# Questions and answers on a nanobody for clostridial thioredoxin

Q: What chemical problem does this site pose?

A: The target is thioredoxin from Clostridium, a small protein that reduces disulfide bonds in other proteins. The face in question sets greasy isoleucines beside a cluster of acidic side chains, with stretches of backbone open to hydrogen bonding. A binder has to satisfy all three at once. The binder here is a nanobody, a single antibody domain whose loops CDR1, CDR2 and CDR3 do most of the touching.

Target sequence: MVKDIFDSNFKEEVLECDKPVVVEFFATWCPHCKALAPVLEKVSEETEGVKFVRMDIDQNLESVRRFNIESTPTLIIFENGEIVDANIGFLPRRQLVDFIQANI

Starting nanobody: QVQLVESGGGLVQAGGSLRLSCAASGFTFTIINMYWYRQAPGKEREWVAAISVRYGKPRYADSVKGRFTISRDNAKNTVYLQMNSLKPEDTAVYYCNVNAVDSSGRLYQYWGQGTQVTVSA

This is the structural model for those sequences.
Amino acid sequence: MVKDIFDSNFKEEVLECDKPVVVEFFATWCPHCKALAPVLEKVSEETEGVKFVRMDIDQNLESVRRFNIESTPTLIIFENGEIVDANIGFLPRRQLVDFIQANI
Amino acid sequence: QVQLVESGGGLVQAGGSLRLSCAASGFTFTIINMYWYRQAPGKEREWVAAISVRYGKPRYADSVKGRFTISRDNAKNTVYLQMNSLKPEDTAVYYCNVNAVDSSGRLYQYWGQGTQVTVSA
């Protein structure tokens, strides 16, 4: 399950989480984001010990500015409140799984 | 002042090997990953291999898995791509791509100029 989060709860949901957190920055108008959504949801159901969240860039300007998000989709993996890795752009399922597995 | 310098490209016969290097310099930000991409004539740029700095785990596109090996020299911010069992289909310009974060967590992406690899039949 990929949970929608916001600037107001980012610290609690991501930075203070005891598990690795995969954060997708997305836009509702972005074709690549629409294509990624079902893939990310499926992967979230198959991946144990990892929290999956997403942030709409049009509703979360503080985080967009904070992390310098310049395109969507952008995936950032956090662990213990720190950025571990990031991927800018669309990933097909196999590459998405590999990206996550390489960073947990 | 940030520089990515690729080297090691060239002409090689099918079945041969090449080793590409990408030296990253001038970074004051923390490098979090390094990628190799390639672009063949008339095709879109495609992802080939990647390595995460934190865990050092490599990832590969299906078309090169088992033939190519990405590795990193931790001391020098240099990433290598060892390319074995080369095929004419591997002919492309190979690009180094590096992602980094500053102290505030801002993401930055950098690209090299590319190095030509040509594999003759």

Q: How should the rounds be read?

A: Each round applies its mutations to the running best and compares the result with it. Every structure here, and every gain, loss or tie, is a computed estimate, not a measurement. Residues are numbered sequentially along each chain, not by an antibody scheme.

## 1. CDR1 and CDR3

Q: In the starting nanobody, Ile32 packs against target Asp85, Asn33 hydrogen-bonds to Asp85 and the backbone of Ala86, and Ser104 just grazes Arg66. Leu107 packs on Ile76 and Ala86, while its backbone bonds to Phe67 and Asn68. What's the verdict on Ile32Leu, Asn33Ser, Ser104Gly and Leu107Ile together?

A: Favourable: binding is predicted to improve, and all four are carried forward. Leu32 now also reaches Ile83, Ser33 keeps only the Asp85 bond, and Ile107 holds its backbone bonds while packing on Ile83 and Ala86. Better greasy contact with Ile83 may help, but the four can't be separated.

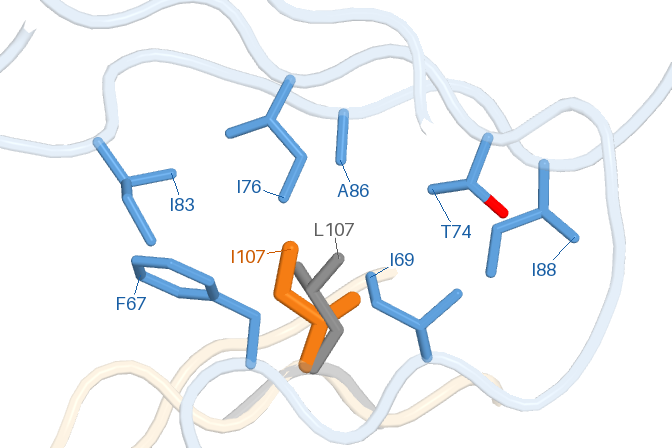
Leu107Ile, with the old side chain gray, the new one orange and target residues including Phe67, Ile76, Ile83 and Ala86 blue. In every panel, a dashed line is a polar contact in that particular model; the discussion ignores those that don't recur across predictions.

## 2. CDR2 and CDR3

Q: Binder Lys57 packs on target Ala102 and bonds to the backbone of Ile104. Arg106 bonds to Asn68 and the backbone of Arg65, Ile107 fills the greasy patch, and Tyr108 lies near Asn68. Is the interaction likely to be reinforced by Lys57Thr, Arg106Phe, Ile107Thr and Tyr108Thr?

A: No, it is likely undermined, and by a wide margin; the running best stays. Thr107 keeps the backbone bonds but loses the packing on Ile83 and Ala86, and Thr57 loses its bond to Ile104. Phe106 gains a backbone bond with Arg66. A plausible factor is that threonine is too small and polar for the greasy patch.

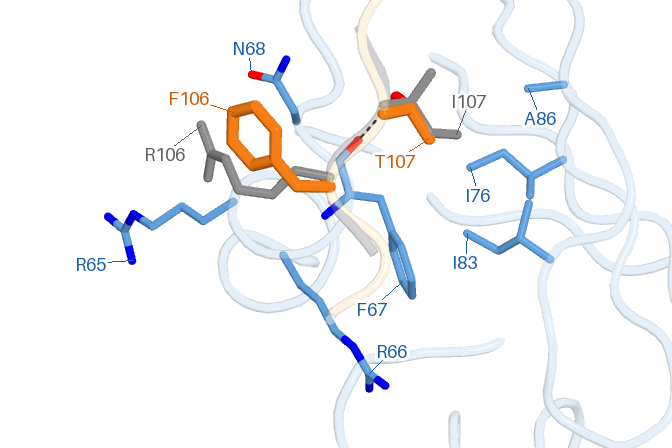
Ile107Thr and Arg106Phe beside target residues including Arg66, Phe67, Asn68 and Ile83.

## 3. CDR1

Q: Leu32 packs on target Ile83 and Asp85, and Ser33 bonds to Asp85. How should the Leu32Ile, Ser33Gln variant be ranked against the running best?

A: Far below it, by prediction, so neither mutation is kept. The model doesn't settle on a trustworthy binding arrangement, so new contacts can't be read. Ile32 was present in the starting nanobody, which makes the longer Gln33 a reasonable suspect, though the pair isn't split.

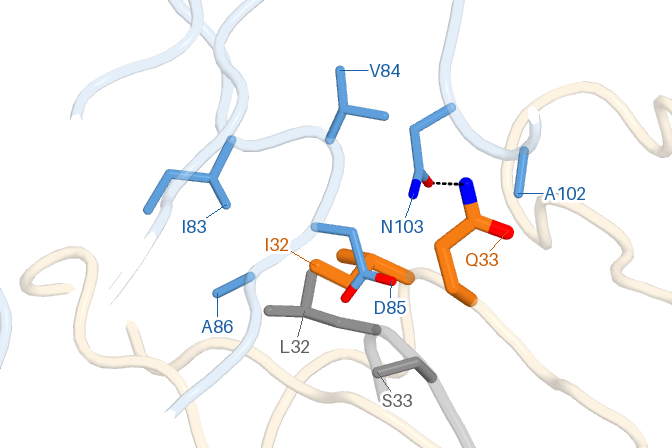
Leu32Ile and Ser33Gln near target residues including Ile83, Asp85 and Ala86.

## 4. CDR2 and CDR3

Q: Tyr55 bonds to target Glu79 and packs on Val84, Asn103 and Ile104; Gly105 makes only glancing contact; Arg106 bonds to Asn68 and the backbone of Arg65; Gln109 packs on Ile88. What's the verdict on Tyr55Asn, Gly105Leu, Arg106Lys and Gln109Val?

A: Unfavourable, with much weaker binding predicted; the running best is unchanged. Asn55 swaps its old contacts for a bond to the backbone of Ala102, and Lys106 loses the Asn68 bond. Leu105 gains packing on Phe67 and Ile83, and Val109 still packs on Ile88. Lost polar contacts may contribute, but no single mutation can be blamed.

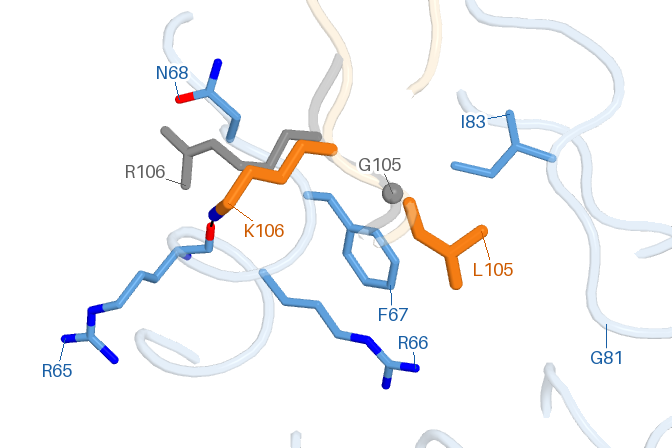
Arg106Lys and Gly105Leu near target residues including Arg65, Phe67, Asn68 and Ile83.

## 5. CDR3

Q: Gly105 has no side chain to offer and merely brushes target Arg66, Phe67 and Ile83. Is the interaction likely to be reinforced by Gly105Ile alone?

A: No, it is likely undermined, so glycine stays. Ile105 does pack on Arg66 and Phe67, so the contacts alone don't explain the predicted loss.

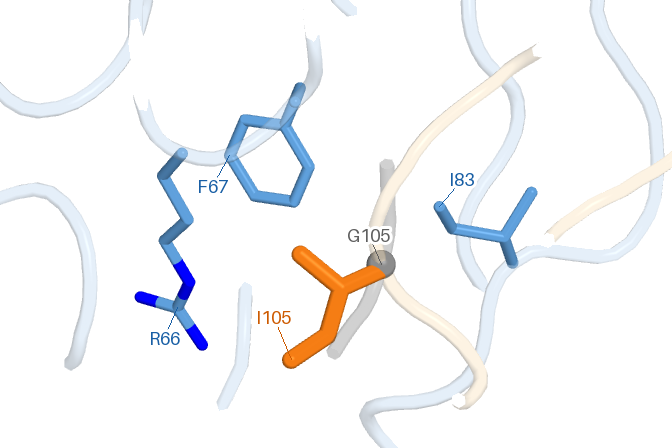
Gly105Ile beside target Arg66, Phe67 and Ile83.

## 6. CDR2 and CDR3

Q: Tyr55 bonds to target Glu79 and packs on three neighbours, while Tyr108 only skims Asn68. How should the Tyr55Ser, Tyr108Leu variant be ranked against the running best?

A: About level with it, by prediction; the running best keeps both tyrosines. Ser55 bonds to the backbone of Ala102 instead, and Leu108 still skims Asn68. Side-chain bonds from Lys57 to Ile104 and from Arg106 to Arg65 disappear as well. These contacts seem to add little overall.

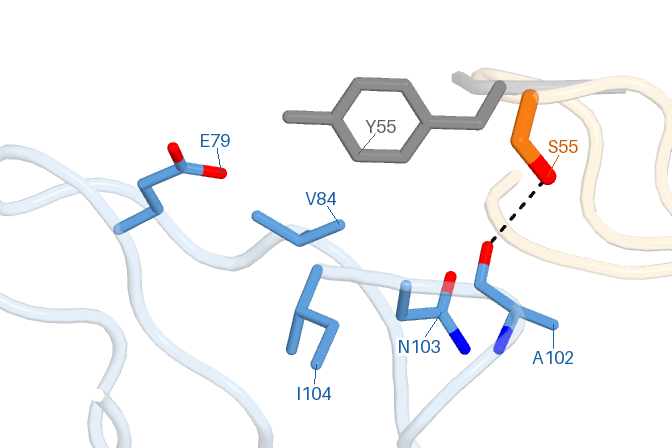
Tyr55Ser near target residues including Glu79, Val84, Ala102 and Ile104.

## 7. CDR2 and CDR3

Q: Here four positions change: Tyr55, with its Glu79 bond; Arg59, packed on target Asp98, Phe99 and Ala102; the loosely placed Gly105; and Ile107 in the greasy patch. What's the verdict on Tyr55Trp, Arg59Lys, Gly105Phe and Ile107Ser?

A: Unfavourable, with far weaker binding predicted, and nothing is carried forward. No reliable arrangement emerges, so there are no new contacts to compare. Small, polar Ser107 would be expected to suit the isoleucines poorly, but the other three changes may share the blame.

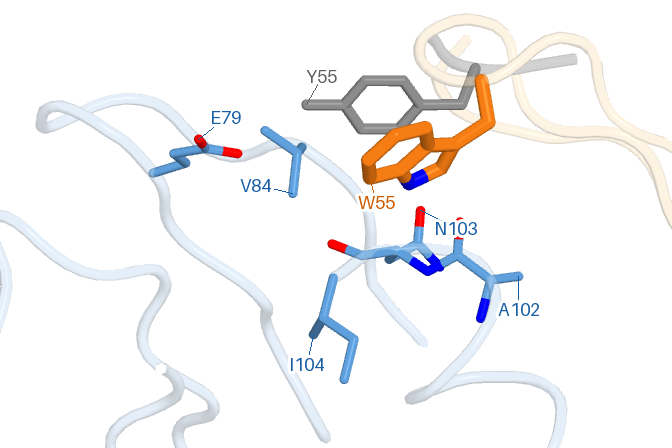
Tyr55Trp near target residues including Glu79, Val84, Asn103 and Ile104.

## 8. CDR2 and CDR3

Q: Arg54 forms salt bridges with target Glu79 and Glu82, and Ile107 packs on Ile83 and Ala86. Is the interaction likely to be reinforced by Arg54Met and Ile107Lys?

A: No, it is likely undermined, and severely; the running best stands. Again the modelled complex is too uncertain to read. The pair removes a positive charge facing two acids and puts one among greasy side chains, either of which could plausibly hurt.

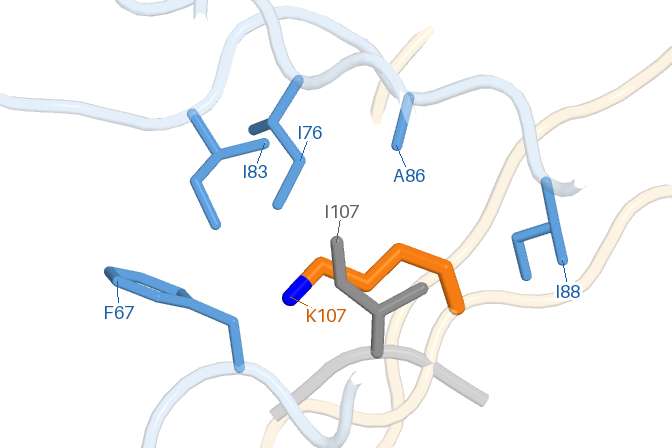
Ile107Lys near target residues including Phe67, Ile76, Ile83 and Ile88.

## 9. CDR3

Q: Asn99 makes one side-chain bond, to the backbone of target Ala86. How should the Asn99Tyr variant be ranked against the running best?

A: Above it, by prediction, and Tyr99 is carried forward. Its side chain packs on Ala86, Asn87 and Ile88 and bonds to the backbone of Ile88, although Gln109 loses its packing there. As the only change, it earns the credit: a large aromatic ring with a polar tip probably suits this mix of greasy surface and open backbone.

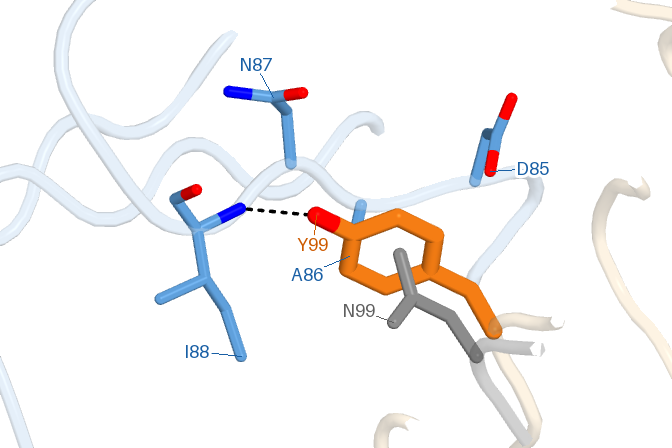
Asn99Tyr beside target Asp85, Ala86, Asn87 and Ile88.

## 10. CDR1, CDR2 and CDR3

Q: Leu32 packs on target Ile83 and Asp85, Tyr35 brushes Asn87 and Phe99, Arg54 bridges Glu79 and Glu82, and Gly104 grazes Arg66. What's the verdict on Leu32Phe, Tyr35Leu, Arg54Glu and Gly104Arg?

A: Unfavourable, with much weaker binding predicted; all four are dropped. Phe32 adds contact with Ala86, but Leu35 and Glu54 have no steady target contact, and Lys57 loses its bonds to the backbone of Gln101 and Ile104. Glu54 probably repels the two glutamates, though its share of the loss isn't isolated.

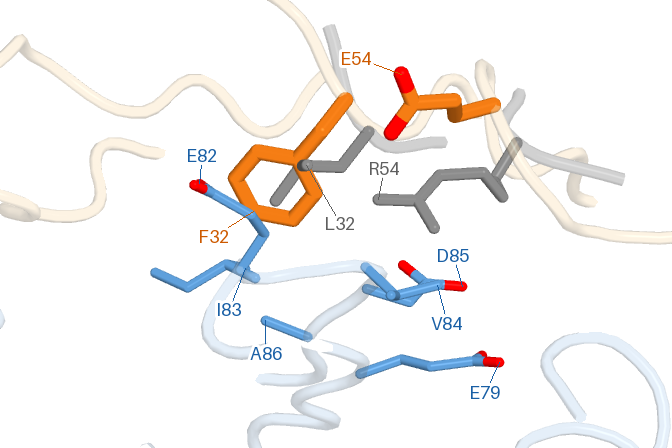
Leu32Phe and Arg54Glu near target residues including Glu79, Glu82, Ile83 and Asp85.

## 11. CDR1

Q: Ser33 hydrogen-bonds to target Asp85. Is the interaction likely to be reinforced by Ser33Asn, which restores the starting residue?

A: No, it is likely undermined, by a wide margin, and Ser33 stays. Asn33 keeps the Asp85 bond and even packs on that residue, so the contacts don't explain the size of the predicted drop.

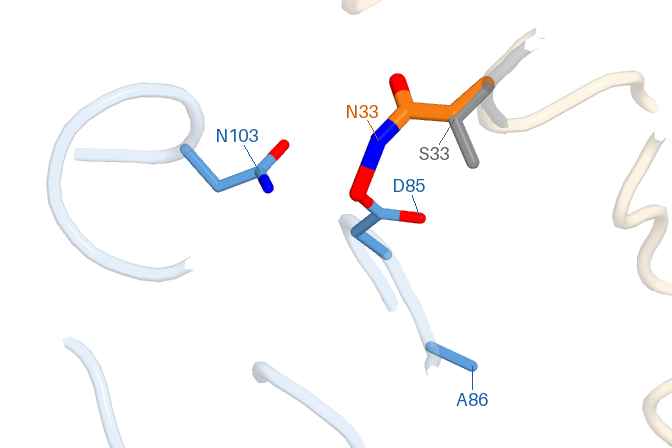
Ser33Asn beside target Asp85, Ala86 and Asn103.

## 12. CDR1 and CDR3

Q: Phe29 has no steady target contact, and Arg106 now only packs on target Asn68. How should the Phe29Gln, Arg106Gly variant be ranked against the running best?

A: Above it, by prediction, and both mutations are carried forward. Gln29 still touches nothing steadily. Gly106 forms a backbone bond with Arg66, while Tyr108 packs on Asn68 and Gln109 regains Ile88. Losing a bulky side chain may let the loop sit closer, but the two mutations aren't tested apart.

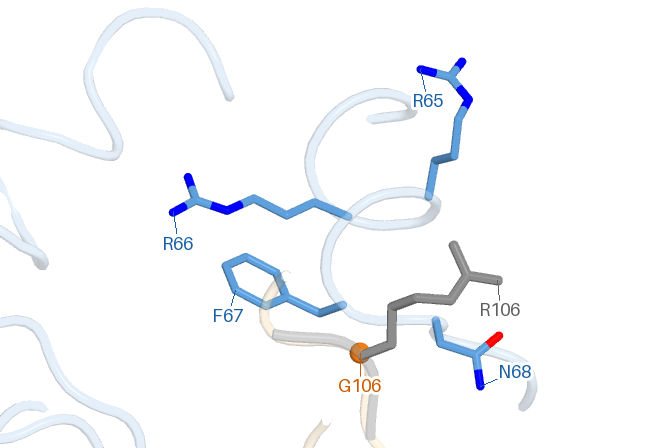
Arg106Gly beside target Arg65, Arg66, Phe67 and Asn68.

## 13. CDR1 and CDR3

Q: Tyr35 lightly touches target Ala86, Asn87 and Phe99, and Tyr108 packs on Asn68. What's the verdict on Tyr35Trp and Tyr108Leu?

A: Neutral: binding is predicted to be about unchanged, and the running best stays. Trp35 still makes only light contact, now without Phe99, and Leu108 merely skims Asn68. Trading one aromatic for another at a lightly used spot plausibly changes little.

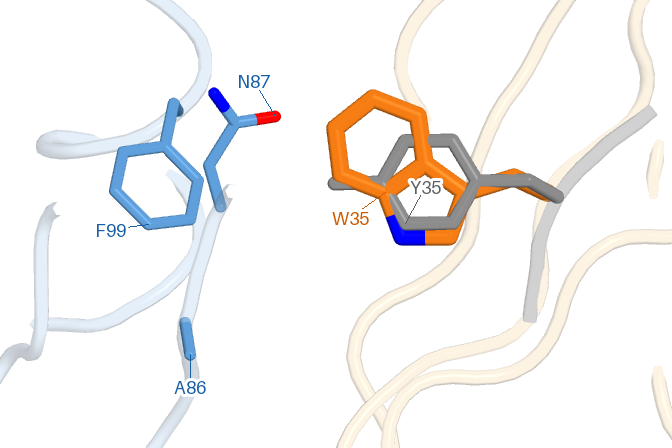
Tyr35Trp beside target Ala86, Asn87 and Phe99.

## 14. CDR2

Q: Ser52 bonds to target Asn103, and Arg54 bridges Glu79 and Glu82 while packing on Val84. Is the interaction likely to be reinforced by Ser52Thr and Arg54Met?

A: No, it is likely undermined, so neither is kept. Thr52 packs on Ala102 instead of bonding to Asn103, and Met54 keeps only Val84. Uncharged methionine can't replace the salt bridges, a likely part of the loss, though Ser52Thr changes too.

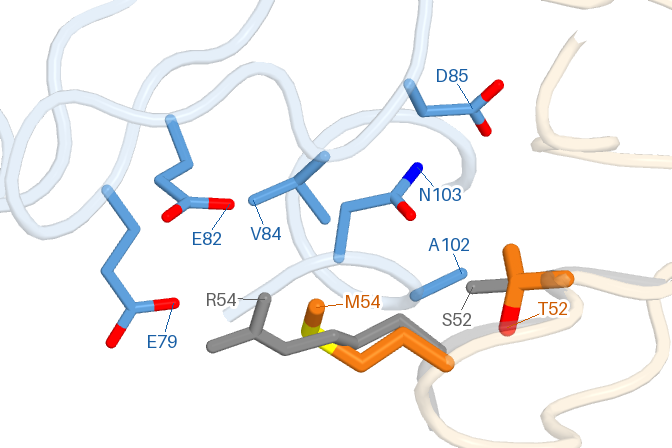
Arg54Met and Ser52Thr near target residues including Glu79, Glu82, Val84 and Asn103.

## 15. CDR1 and CDR3

Q: Leu32 packs on target Ile83 and Asp85, Ser33 bonds to Asp85, Tyr99 covers Ala86 to Ile88, and Gln109 packs on Ile88. How should the Leu32Met, Ser33His, Tyr99Trp, Gln109Trp variant be ranked against the running best?

A: Far below it, by prediction, and the running best holds. The model gives no dependable placement, so new contacts can't be described. Added bulk at several neighbouring positions may be too much, but the culprit can't be singled out.

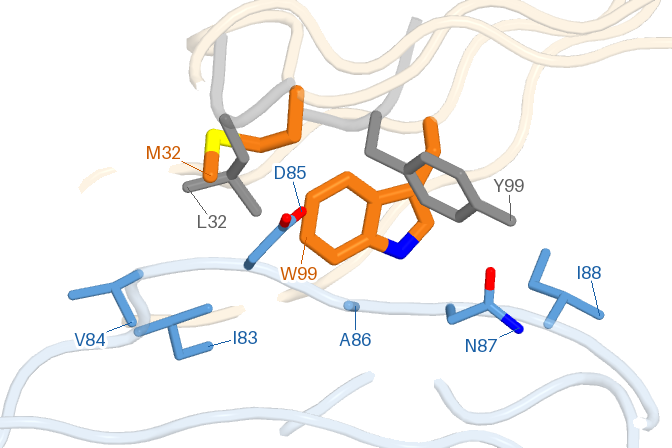
Tyr99Trp and Leu32Met near target residues including Ile83, Asp85, Ala86 and Ile88.

## 16. CDR2

Q: Tyr55 bonds to target Glu79 and packs on Asn103 and Ile104. What's the verdict on Tyr55Lys?

A: Neutral: predicted binding is about the same, and Tyr55 stays. Lys55 forms a salt bridge with Glu79 and keeps the packing, but Arg54 loses its own bridge to Glu79. One positive charge seems to stand in for another.

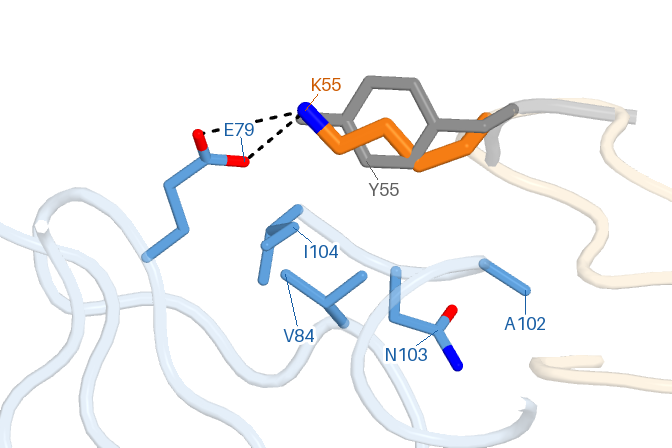
Tyr55Lys near target residues including Glu79, Asn103 and Ile104.

## 17. CDR3

Q: Gly105 only brushes target Arg66, Phe67 and Ile83. Is the interaction likely to be reinforced by Gly105Trp?

A: No, it is likely left as is, and glycine is retained. Trp105 packs on all three and on Leu15, yet no gain is predicted; the contacts don't show why.

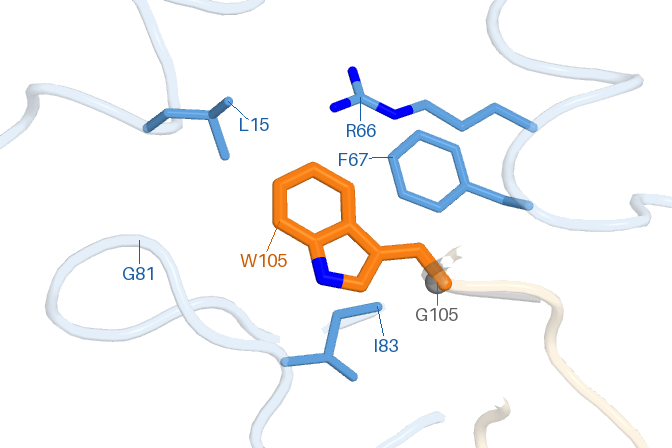
Gly105Trp near target residues including Leu15, Arg66, Phe67 and Ile83.

## 18. CDR3

Q: Ile107 packs on target Ile76, Ile83 and Ala86, with backbone bonds to Phe67 and Asn68. How should the Ile107Phe variant be ranked against the running best?

A: Far below it, by prediction, so Ile107 stays. The backbone bonds survive, but Phe107 packs on Ala86 and Ile88, giving up Ile76 and Ile83, and Tyr99 loses Ile88. The larger aromatic ring probably fits this patch poorly.

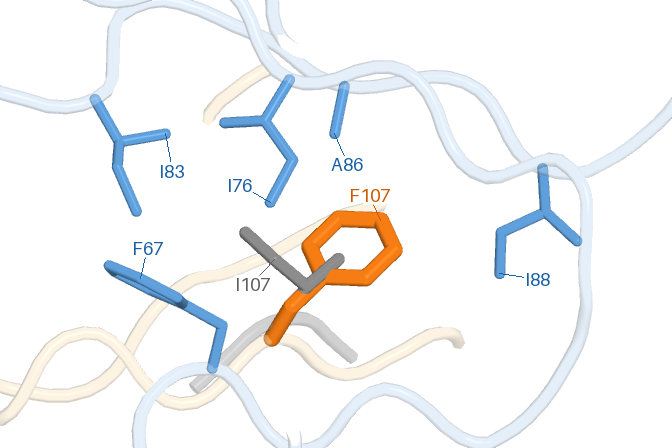
Ile107Phe near target residues including Phe67, Ile76, Ile83 and Ile88.

## 19. CDR2 and CDR3

Q: Arg59 packs on target Asp98, Phe99 and Ala102, and Gly105 makes light contact. What's the verdict on Arg59Gln and Gly105Lys?

A: Unfavourable, with much weaker binding predicted; the running best is unchanged. Gln59 loses Phe99, Lys105 still only brushes the target, and Gly106 loses its backbone bond with Arg66. Neutral glutamine lacks arginine's charge beside Asp98, a possible factor, but the pair isn't separated.

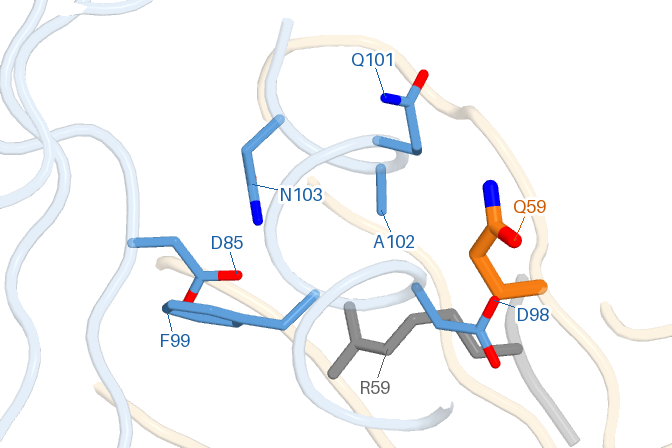
Arg59Gln near target residues including Asp98, Phe99, Ala102 and Asn103.

## The design that emerges

Q: Which design ends up best?

A: It is the one from round 12, carrying Phe29Gln, Ile32Leu, Asn33Ser, Asn99Tyr, Ser104Gly, Arg106Gly and Leu107Ile. It is predicted to bind far better than the starting nanobody.

Final sequence: QVQLVESGGGLVQAGGSLRLSCAASGFTQTILSMYWYRQAPGKEREWVAAISVRYGKPRYADSVKGRFTISRDNAKNTVYLQMNSLKPEDTAVYYCNVYAVDSGGGIYQYWGQGTQVTVSA

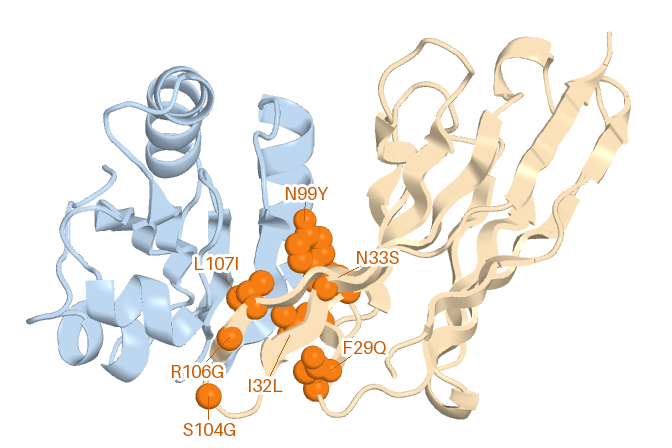
The whole final complex, target pale blue and binder pale orange, with side chains that differ from the start as orange spheres.

## What this target wants from a binder

Q: Which positions carry the interface, and what does each need?

A: The predictions favor a compact aliphatic residue at 107, against target Ile76, Ile83 and Ala86. Phenylalanine fails there on its own, and threonine, serine and lysine appear only in losing combinations. Position 99 favors tyrosine, the clearest single gain. Position 33 favors serine over asparagine, for reasons the contacts don't reveal, and leucine at 32 belongs to a winning set.

Arginine at 54 suits the acidic pair Glu79 and Glu82; every variant without it is predicted to do worse, always alongside other changes. Arginine at 59 looks worth keeping on similarly shared evidence.

Q: What is flexible, and what is best avoided?

A: Position 55 accepts lysine alone, and serine alongside Tyr108Leu, with little predicted change. Glycine at 105 is a safe choice: isoleucine hurts, tryptophan merely ties. Glycine at 106 comes with a gain, shared with Phe29Gln. The predictions argue against polar or oversized side chains in the isoleucine patch and against losing positive charge opposite the glutamates. They also warn that extra contacts alone don't guarantee a better design.